Target, a DUF1572 domain-containing protein from the Bacteroidota/Chlorobiota group: MATKYTDNLRKLFRNYKSLSERAMAQLDNSQMHWRRDEHSNNVATIAKHMAGNMISRFTNFLTEDGEKPWRNRESEFDDDFSSREQLMDYWEKGWQCLFDAIEPLTDEGLDRTVKIRNEPHTVLEALNRQLTHYAYHAGQIVLLAKMQKGAEFESLSIPRGKSEEFNARMFS

Starting binder, a 64-residue minibinder: STSEEMFEKAAEMLEKIMAGEADPDEYQDFNDLFWELEEKAEEDGDVEMMFKMAELMDKFLYNN

Computed backbone of the complex, before any changes:
């Protein structure tokens, strides 16, 4: 079965996951949670929102509406995980839900209809919507990480083998 | 439309950020405006605006 499009989608999702993680890896805990006021989003709440959105959209992706009645969207913007480990566990849960849902897809299945908030989408349209959504949130994570690191921010376009003074350095 | 005005303002702010001319408050101003734009695009079902937002952020990602 043809998988050119679905293989590319899986690659693009992995790339945005990786970009987000490489940006977050440069941040200490205070930088992850920094925000100007309680009405602003920070890196932690953006990551939480992305994972919550993924779990809603991709649980039973082909058979249930992408907006689940049990989703607590409002709580996604509360910066209330007790540790970075808890946040990143939730982040991985979201991405795993997404990858489990799209792993069996082939290009043939892209014309099937699913719903998001009762609005019909082809599978292709739904996947493109979610790719677009996570692309600009990954961009926000990188932008906020650059704000926090300033001149010390390591460019994400540089190959990963470049050294980074991230952990336990005092200015973190 | 208000969405188009918000997008153009966001694009101008991002140019300042990419030029290295923005302070941390201006980064946060951009992020808050971008979030407000996303909320409006979701409410309006404005998929085209969402694509424009992703293109804007890809521009940032590939130039930094």
């Amino acid at each position: 079965m043809a998988t050119k499009y679905t293989d590319n989608l899986r690659k693009l999702f992995r790339n945005y996951k990786s970009l987000s993680e490489r940006a977050m890896a440069q941040l200490d805990n205070s930088q992850m949670h920094w925000r100007r006021d309680e009405h602003s989003n920070n890196v932690a709440t953006i990551a939480k929102h992305m994972a919550g959105n993924m779990i809603s959209r991709f649980t039973n992706f082909l058979t249930e509406d992408g907006e689940k009645p049990w989703r607590n969207r409002e709580s996604e913007f509360d910066d209330d995980f007790s540790s970075r480990e808890q946040l990143m566990d939730y982040w991985e849960k979201g991405w795993q839900c997404l990858f489990d849902a799209i792993e069996p897809l082939t290009d043939e299945g892209l014309d099937r209809t699913v719903k998001i908030r009762n609005e019909p989408h082809t599978v292709l349209e739904a996947l493109n919507r979610q790719l677009t959504h996570y692309a600009y949130h990954a961009g926000q994570i990188v932008l906020l990480a650059k704000m926090q690191k300033g001149a010390e921010f390591e460019s994400l376009s540089i190959p990963r083998g470049k050294s980074e003074e991230f952990n336990a350095r005092m200015f973190s | 439309s208000t969405s188009e005005e918000m997008f153009e303002k966001a694009a101008e702010m991002l140019e300042k950020i990419m030029a290295g001319e923005a302070d941390p408050d201006e980064y946060q101003d951009f992020n808050d405006l971008f979030w407000e734009l996303e909320e409006k695009a979701e409410e309006d079902g404005d998929v085209e605006m969402m694509f424009k937002m992703a293109e804007l952020m890809d521009k940032f990602l590939y130039n930094n």

All structures and effects on binding here are computed predictions, not measurements.

## Mutant 1: position 63

The mutation is N to Q at position 63, at the end of the binder's third helix. N63 has no steady target contact. Versus the starting design, this mutant is probably an equally good binder and is not kept. Q63 also stays free, so the longer amide appears to add little.

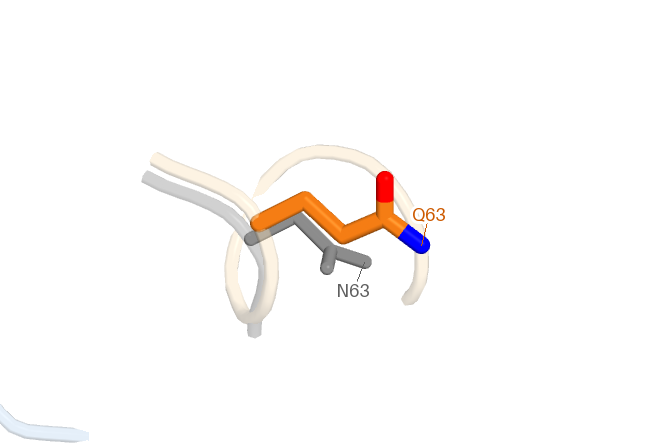
N to Q at position 63, with no target residue near enough to draw; close-ups show old side chains gray, new ones orange and target residues blue. Each close-up shows one of several predicted models, with close polar atoms joined by dashes; the description keeps to bonds found in a majority of the models.

## Mutant 2: positions 24, 32, 34 and 50

The second helix takes P to I at position 24, D to N at 32 and F to W at 34; the third takes M to L at 50. On the target, P24 touches M147, D32 bonds to R36 and S40, F34 meets Y136 and Q140, and M50 meets Y136.

Together these probably impair binding severely and are dropped. I24 adds the target's W34, and positions 34 and 50 keep their partners, but neutral N32 loses the R36 salt bridge. Lost charge or extra bulk at 34 could be responsible.

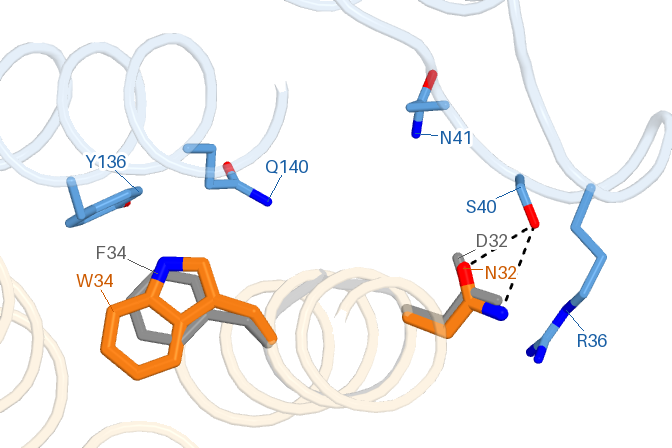
D to N at 32 and F to W at 34, with target R36, S40, Y136 and Q140.

## Mutant 3: position 50

The mutation is M to E at position 50, where M50 lies against the target's Y136. Modeling suggests that the binder gains affinity, making this the best design so far. E50 keeps the packing and adds a hydrogen bond to Y136, plausibly because a carboxylate suits the tyrosine hydroxyl. The binder's E42 also trades its salt bridge with target R129 for one with R73.

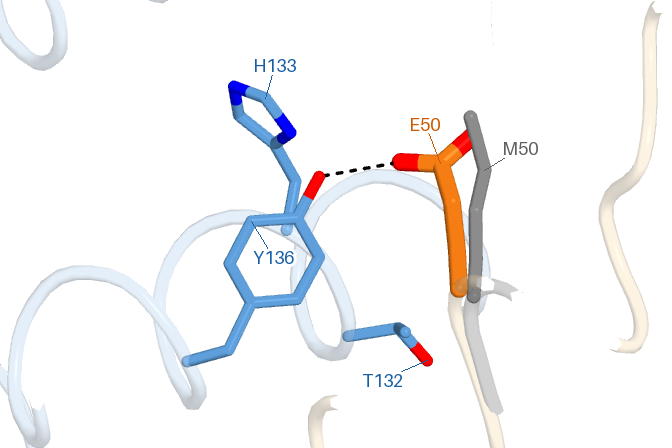
M to E at 50, with target T132, H133 and Y136.

## Mutant 4: positions 28 and 61

The mutations are Q to V at position 28, in the second helix, and L to I at 61, in the third. Q28 touches the target's R36, and L61 its Y16, G139 and V142.

The pair is predicted to favor binding and is carried forward. V28 adds target W34, while I61 exchanges Y16 for L19. Better nonpolar packing at either site may outweigh the loss of the binder's E50 hydrogen bond and E39 salt bridge.

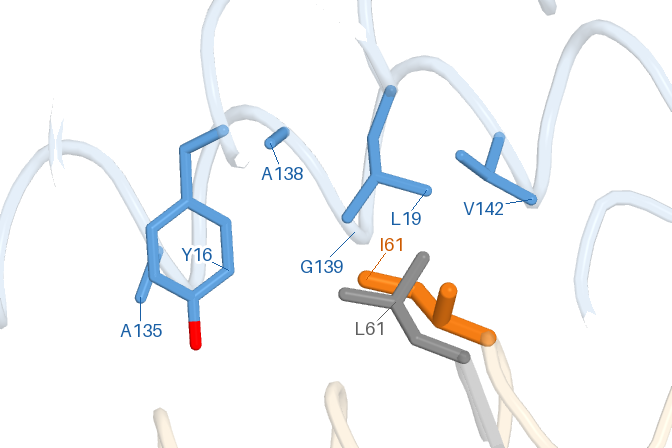
L to I at 61, with target Y16, L19, G139 and V142.

## Mutant 5: position 27

The mutation is Y to W at position 27, in the second helix, where Y27 rests on the target's L143 and M147. The mutant is predicted to bind less tightly than the best design so far and is dropped. W27 also reaches target K146, but the binder's P24 leaves M147. The larger ring may disturb neighboring packing.

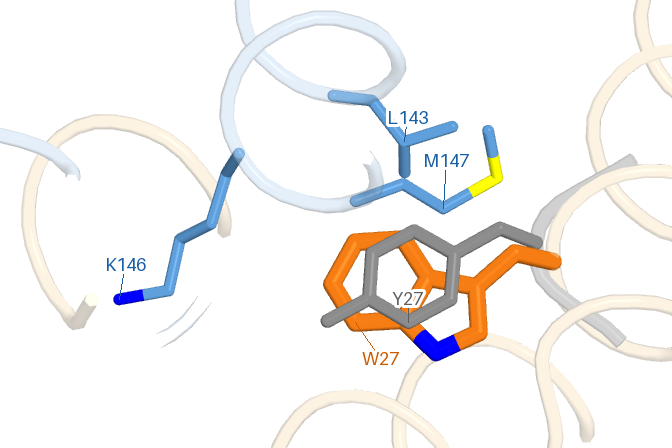
Y to W at 27, with target L143, K146 and M147.

## Mutant 6: position 55

The mutation is E to V at position 55, in the third helix. E55 touches the target's F171. Versus the best design so far, this is probably an equally good binder and is not kept. V55 has no steady partner, suggesting that the F171 contact is dispensable.

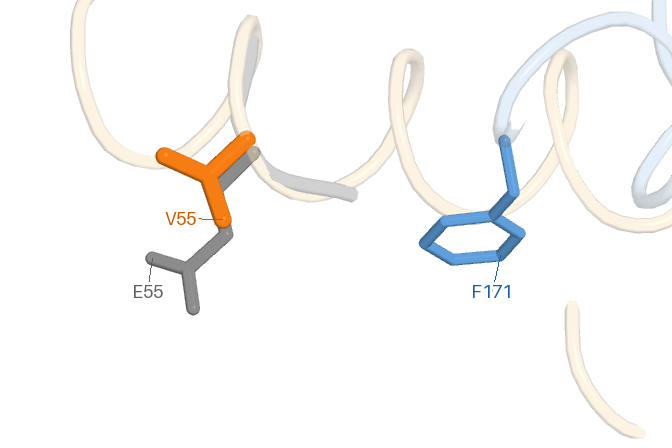
E to V at 55, with target F171.

## Mutant 7: positions 30, 38, 54 and 58

The mutations are F to I at position 30, E to S at 38, A to N at 54 and D to G at 58. On the target, F30 packs against L143, E38 hydrogen-bonds to H133 and Y136, A54 grazes T132, A135 and Y136, and D58 hydrogen-bonds to Y16.

The set probably impairs binding greatly and is discarded. N54 bonds to the T132 backbone, but I30 hardly reaches L143, and S38 and G58 lose their hydrogen bonds. Those losses may add up, and glycine may destabilize the third helix.

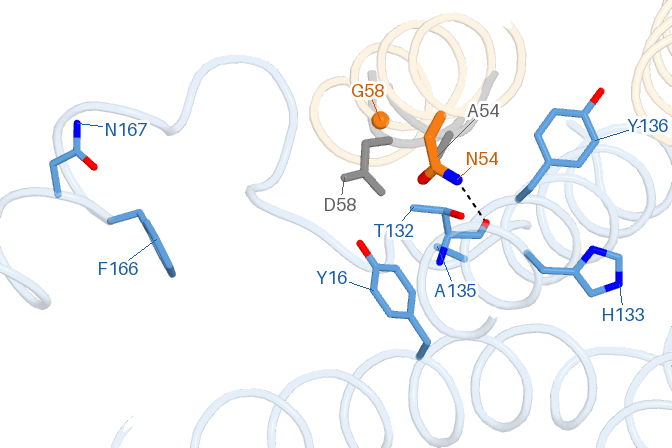
A to N at 54 and D to G at 58, with target Y16, T132, A135 and Y136.

## Mutant 8: position 64

The mutation is N to S at position 64, the binder's last residue, which makes a backbone hydrogen bond with target S155. Modeling suggests that affinity is retained, and the mutation is not kept. S64 only brushes target K146, so the old bond at this probably flexible end seems to matter little.

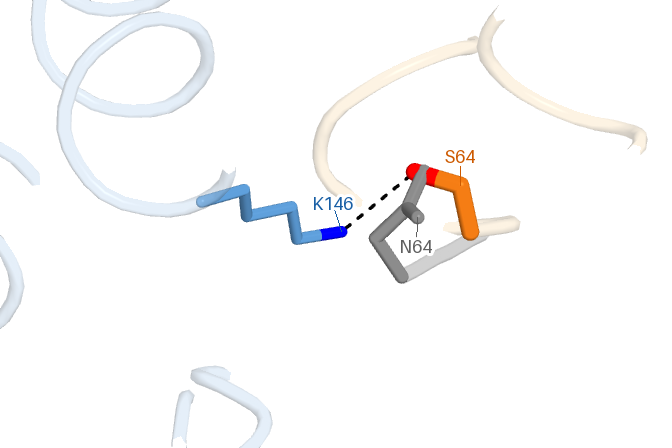
N to S at 64, with target K146.

## Mutant 9: positions 28, 34, 38 and 55

The mutations are V to A at position 28, F to A at 34, E to S at 38 and E to R at 55. On the target, V28 touches W34 and R36, F34 touches Y136 and Q140, E38 bonds to H133 and Y136, and E55 touches F171.

The combination is predicted to strongly disfavor binding and is dropped. A28 loses W34, A34 loses Q140 while gaining a backbone bond with Y136, S38 loses its hydrogen bonds, and R55 is free. The smaller side chains likely leave the surface around Y136 poorly covered.

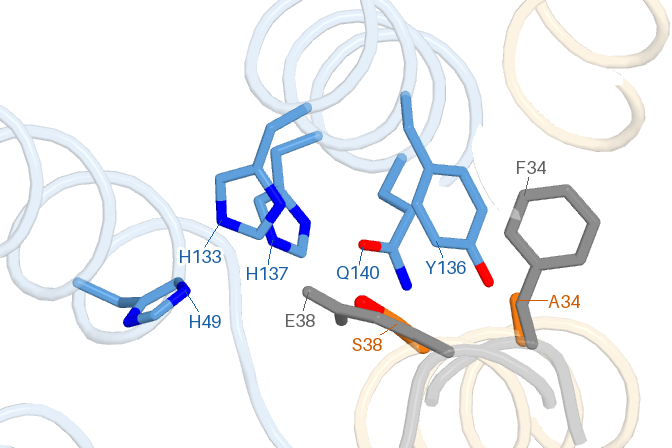
E to S at 38 and F to A at 34, with target H133, Y136, H137 and Q140.

## Mutant 10: position 55

The mutation is E to I at position 55, replacing the residue that touches target F171. The mutant is predicted to bind about as tightly as the best design so far, which stays. Like valine, isoleucine finds no steady partner, so its nonpolar surface seemingly goes unused.

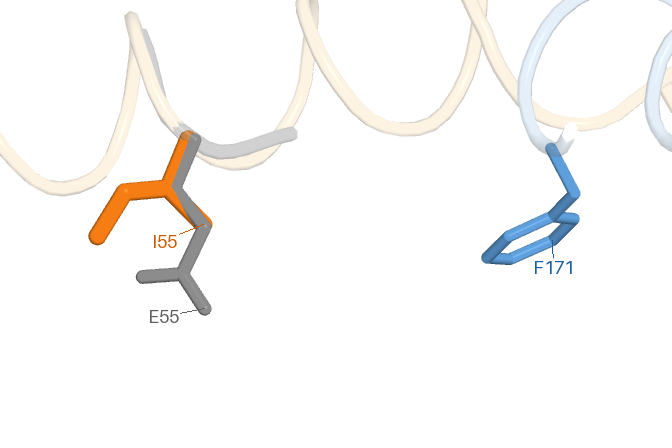
E to I at 55, with target F171.

## Mutant 11: positions 24 and 27

The mutations are P to K at position 24 and Y to W at 27. Both old residues touch the target's M147, and Y27 also meets L143.

Versus the best design so far, this is probably an equally good binder and is not kept. W27 again adds target K146, while K24 holds M147 and reaches W34. Lysine's long, flexible chain may compensate for the tryptophan.

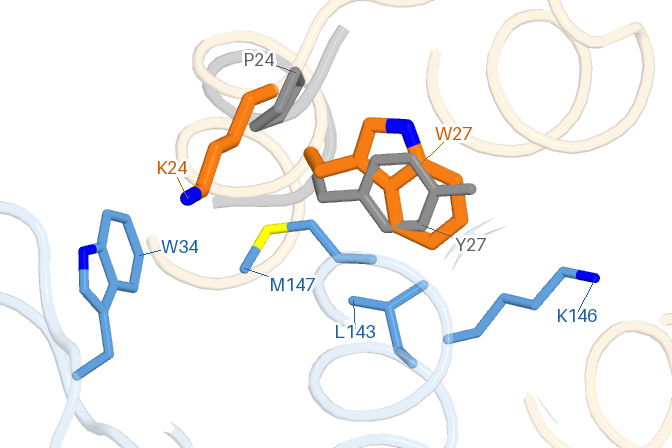
Y to W at 27 and P to K at 24, with target W34, L143, K146 and M147.

## Mutant 12: positions 27 and 47

The mutations are Y to W at position 27 and V to F at 47, early in the third helix. Y27 touches target L143 and M147; V47 has no steady contact.

The pair probably makes no difference to binding and is not kept. Contacts around W27 change as in mutant 5, but F47 now lies against target R129. Since tryptophan alone is predicted to hurt, this new packing plausibly offsets it.

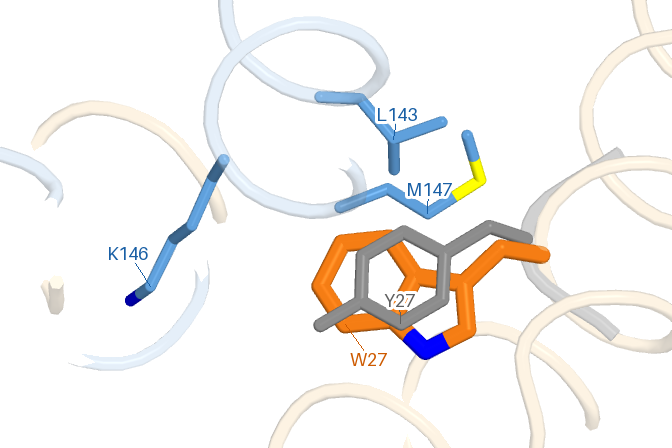
Y to W at 27, with target L143, K146 and M147.

## Mutant 13: positions 27 and 34

The mutations are Y to M at position 27 and F to N at 34. Y27 covers target L143 and M147, and F34 covers Y136 and Q140.

Modeling suggests a large loss of affinity, and the pair is dropped. M27 keeps its partners, N34 hardly reaches its own, and the binder's M57, F60 and I61 lose some packing. Removing the ring at 34 is a likely cause, though it is not tested alone.

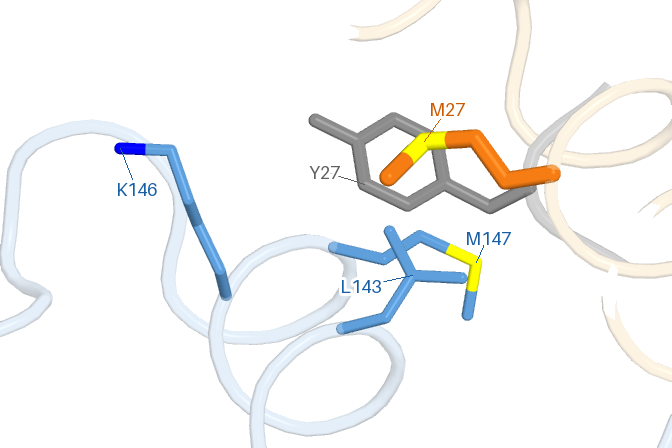
Y to M at 27, with target L143, K146 and M147.

## Mutant 14: position 55

The mutation is E to M at position 55, again beside target F171. Its predicted influence on binding is neutral, and it is not kept. Even flexible methionine makes no steady contact, consistent with a peripheral position.

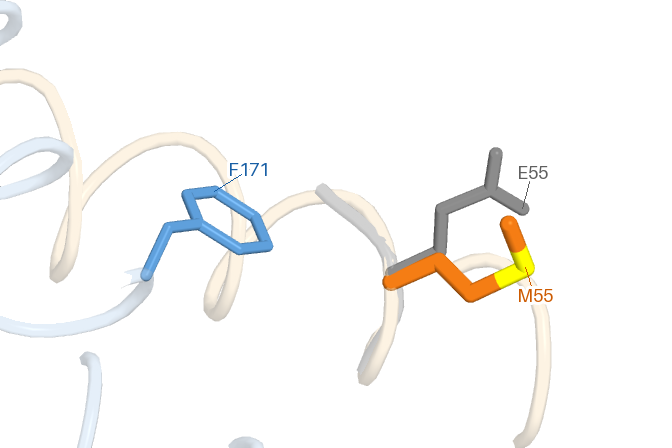
E to M at 55, with target F171.

## Mutant 15: positions 27, 51, 60 and 61

The mutations are Y to H at position 27, F to L at 51, F to L at 60 and I to T at 61. On the target, Y27 touches L143 and M147, F51 grazes T132, F60 meets V142, L143 and K146, and I61 meets L19, G139 and V142.

The mutant is predicted to bind far less tightly than the best design so far and is discarded. Its placement is too uncertain to assign contacts. Smaller or more polar residues may be unable to cover the target's nonpolar patch around V142 and L143.

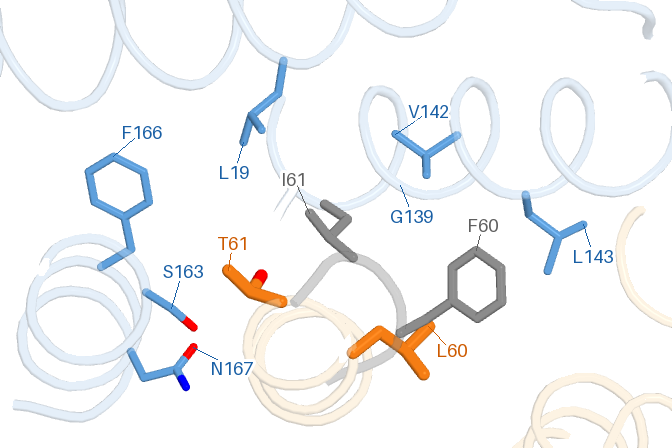
I to T at 61 and F to L at 60, laid onto the earlier design's pose, with target L19, G139, V142 and L143.

## Mutant 16: positions 47, 58, 62 and 64

The mutations are V to F at position 47, D to N at 58, Y to K at 62 and N to S at 64. V47 is free, D58 hydrogen-bonds to target Y16, Y62 touches target S163, and N64 bonds to target S155.

Versus the best design so far, this is probably the stronger binder, and all four are carried forward. On the target, F47 packs against N128, R129 and T132, N58 keeps the Y16 bond, K62 brushes S157, and S64 bonds backbone to backbone with L156. A gain from F47 would fit mutant 12, but no single mutation can be credited.

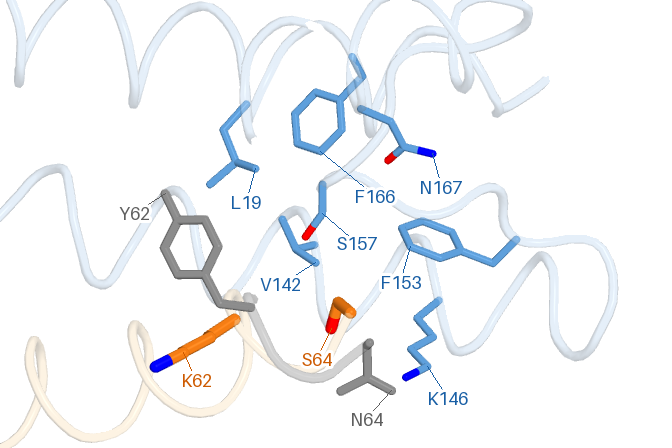
N to S at 64 and Y to K at 62, with target K146, F153 and S157.

## Mutant 17: position 39

The mutation is E to V at position 39, in the second helix, where E39 now only grazes target R73. It probably makes no difference to binding and is not kept. V39 is free, and the binder's E38 loses its hydrogen bonds to target H133 and Y136, so neither those bonds nor the acid at 39 seems essential.

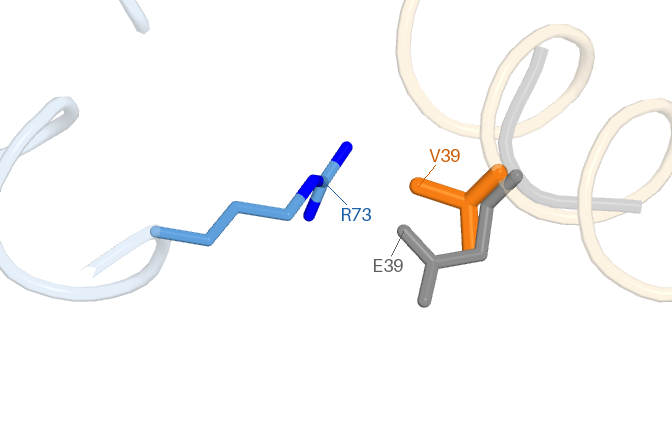
E to V at 39, with target R73.

## The best design and what the predictions favor

Mutant 16 is best overall, with a confidently modeled interface and much stronger predicted binding than the start. It carries V28, F47, E50, N58, I61, K62 and S64.

Final sequence: STSEEMFEKAAEMLEKIMAGEADPDEYVDFNDLFWELEEKAEEDGDFEMEFKMAELMNKFIKNS

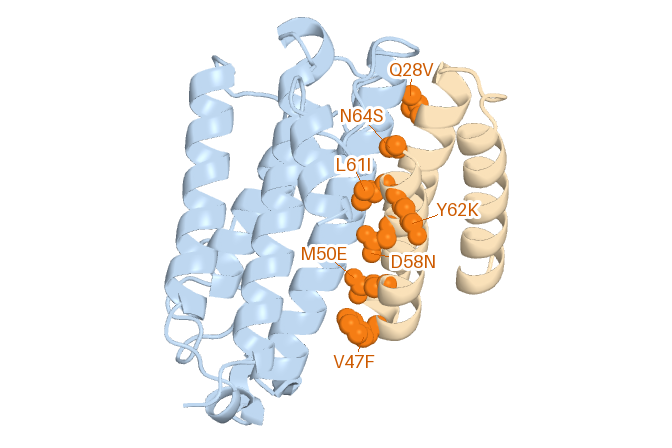
The final complex, with the target pale blue, the binder pale orange and side chains that differ from the start as orange spheres.

The predictions favor a binder whose second and third helices cover the target's Y136 to M147 stretch with nonpolar side chains. Binder Y27, F30, F60 and I61 cover the patch around target G139, V142, L143 and M147. Binder F34, M53 and M57 surround target Y136, and W35, never varied, sits among target H49, F77, H137 and Q140.

Around this core, the favored design has acids at 25, 29 and 32 facing target R36, and at 42 facing R73 and R117. It places hydrogen-bonding side chains at 31 for target Q140, at 38 and 50 for Y136, and at 58 for Y16, where an amide can serve. Glutamate at 50 is the only predicted gain from a single mutation; valine at 28 and phenylalanine at 47 extend the packing within favorable combinations.

Positions 39, 55, 63 and 64 tolerate the single mutations tried. The predictions argue against tryptophan alone at 27 and against shrinking several interface residues at once. Every mutant that replaces F34 fares much worse, although each also carries other mutations.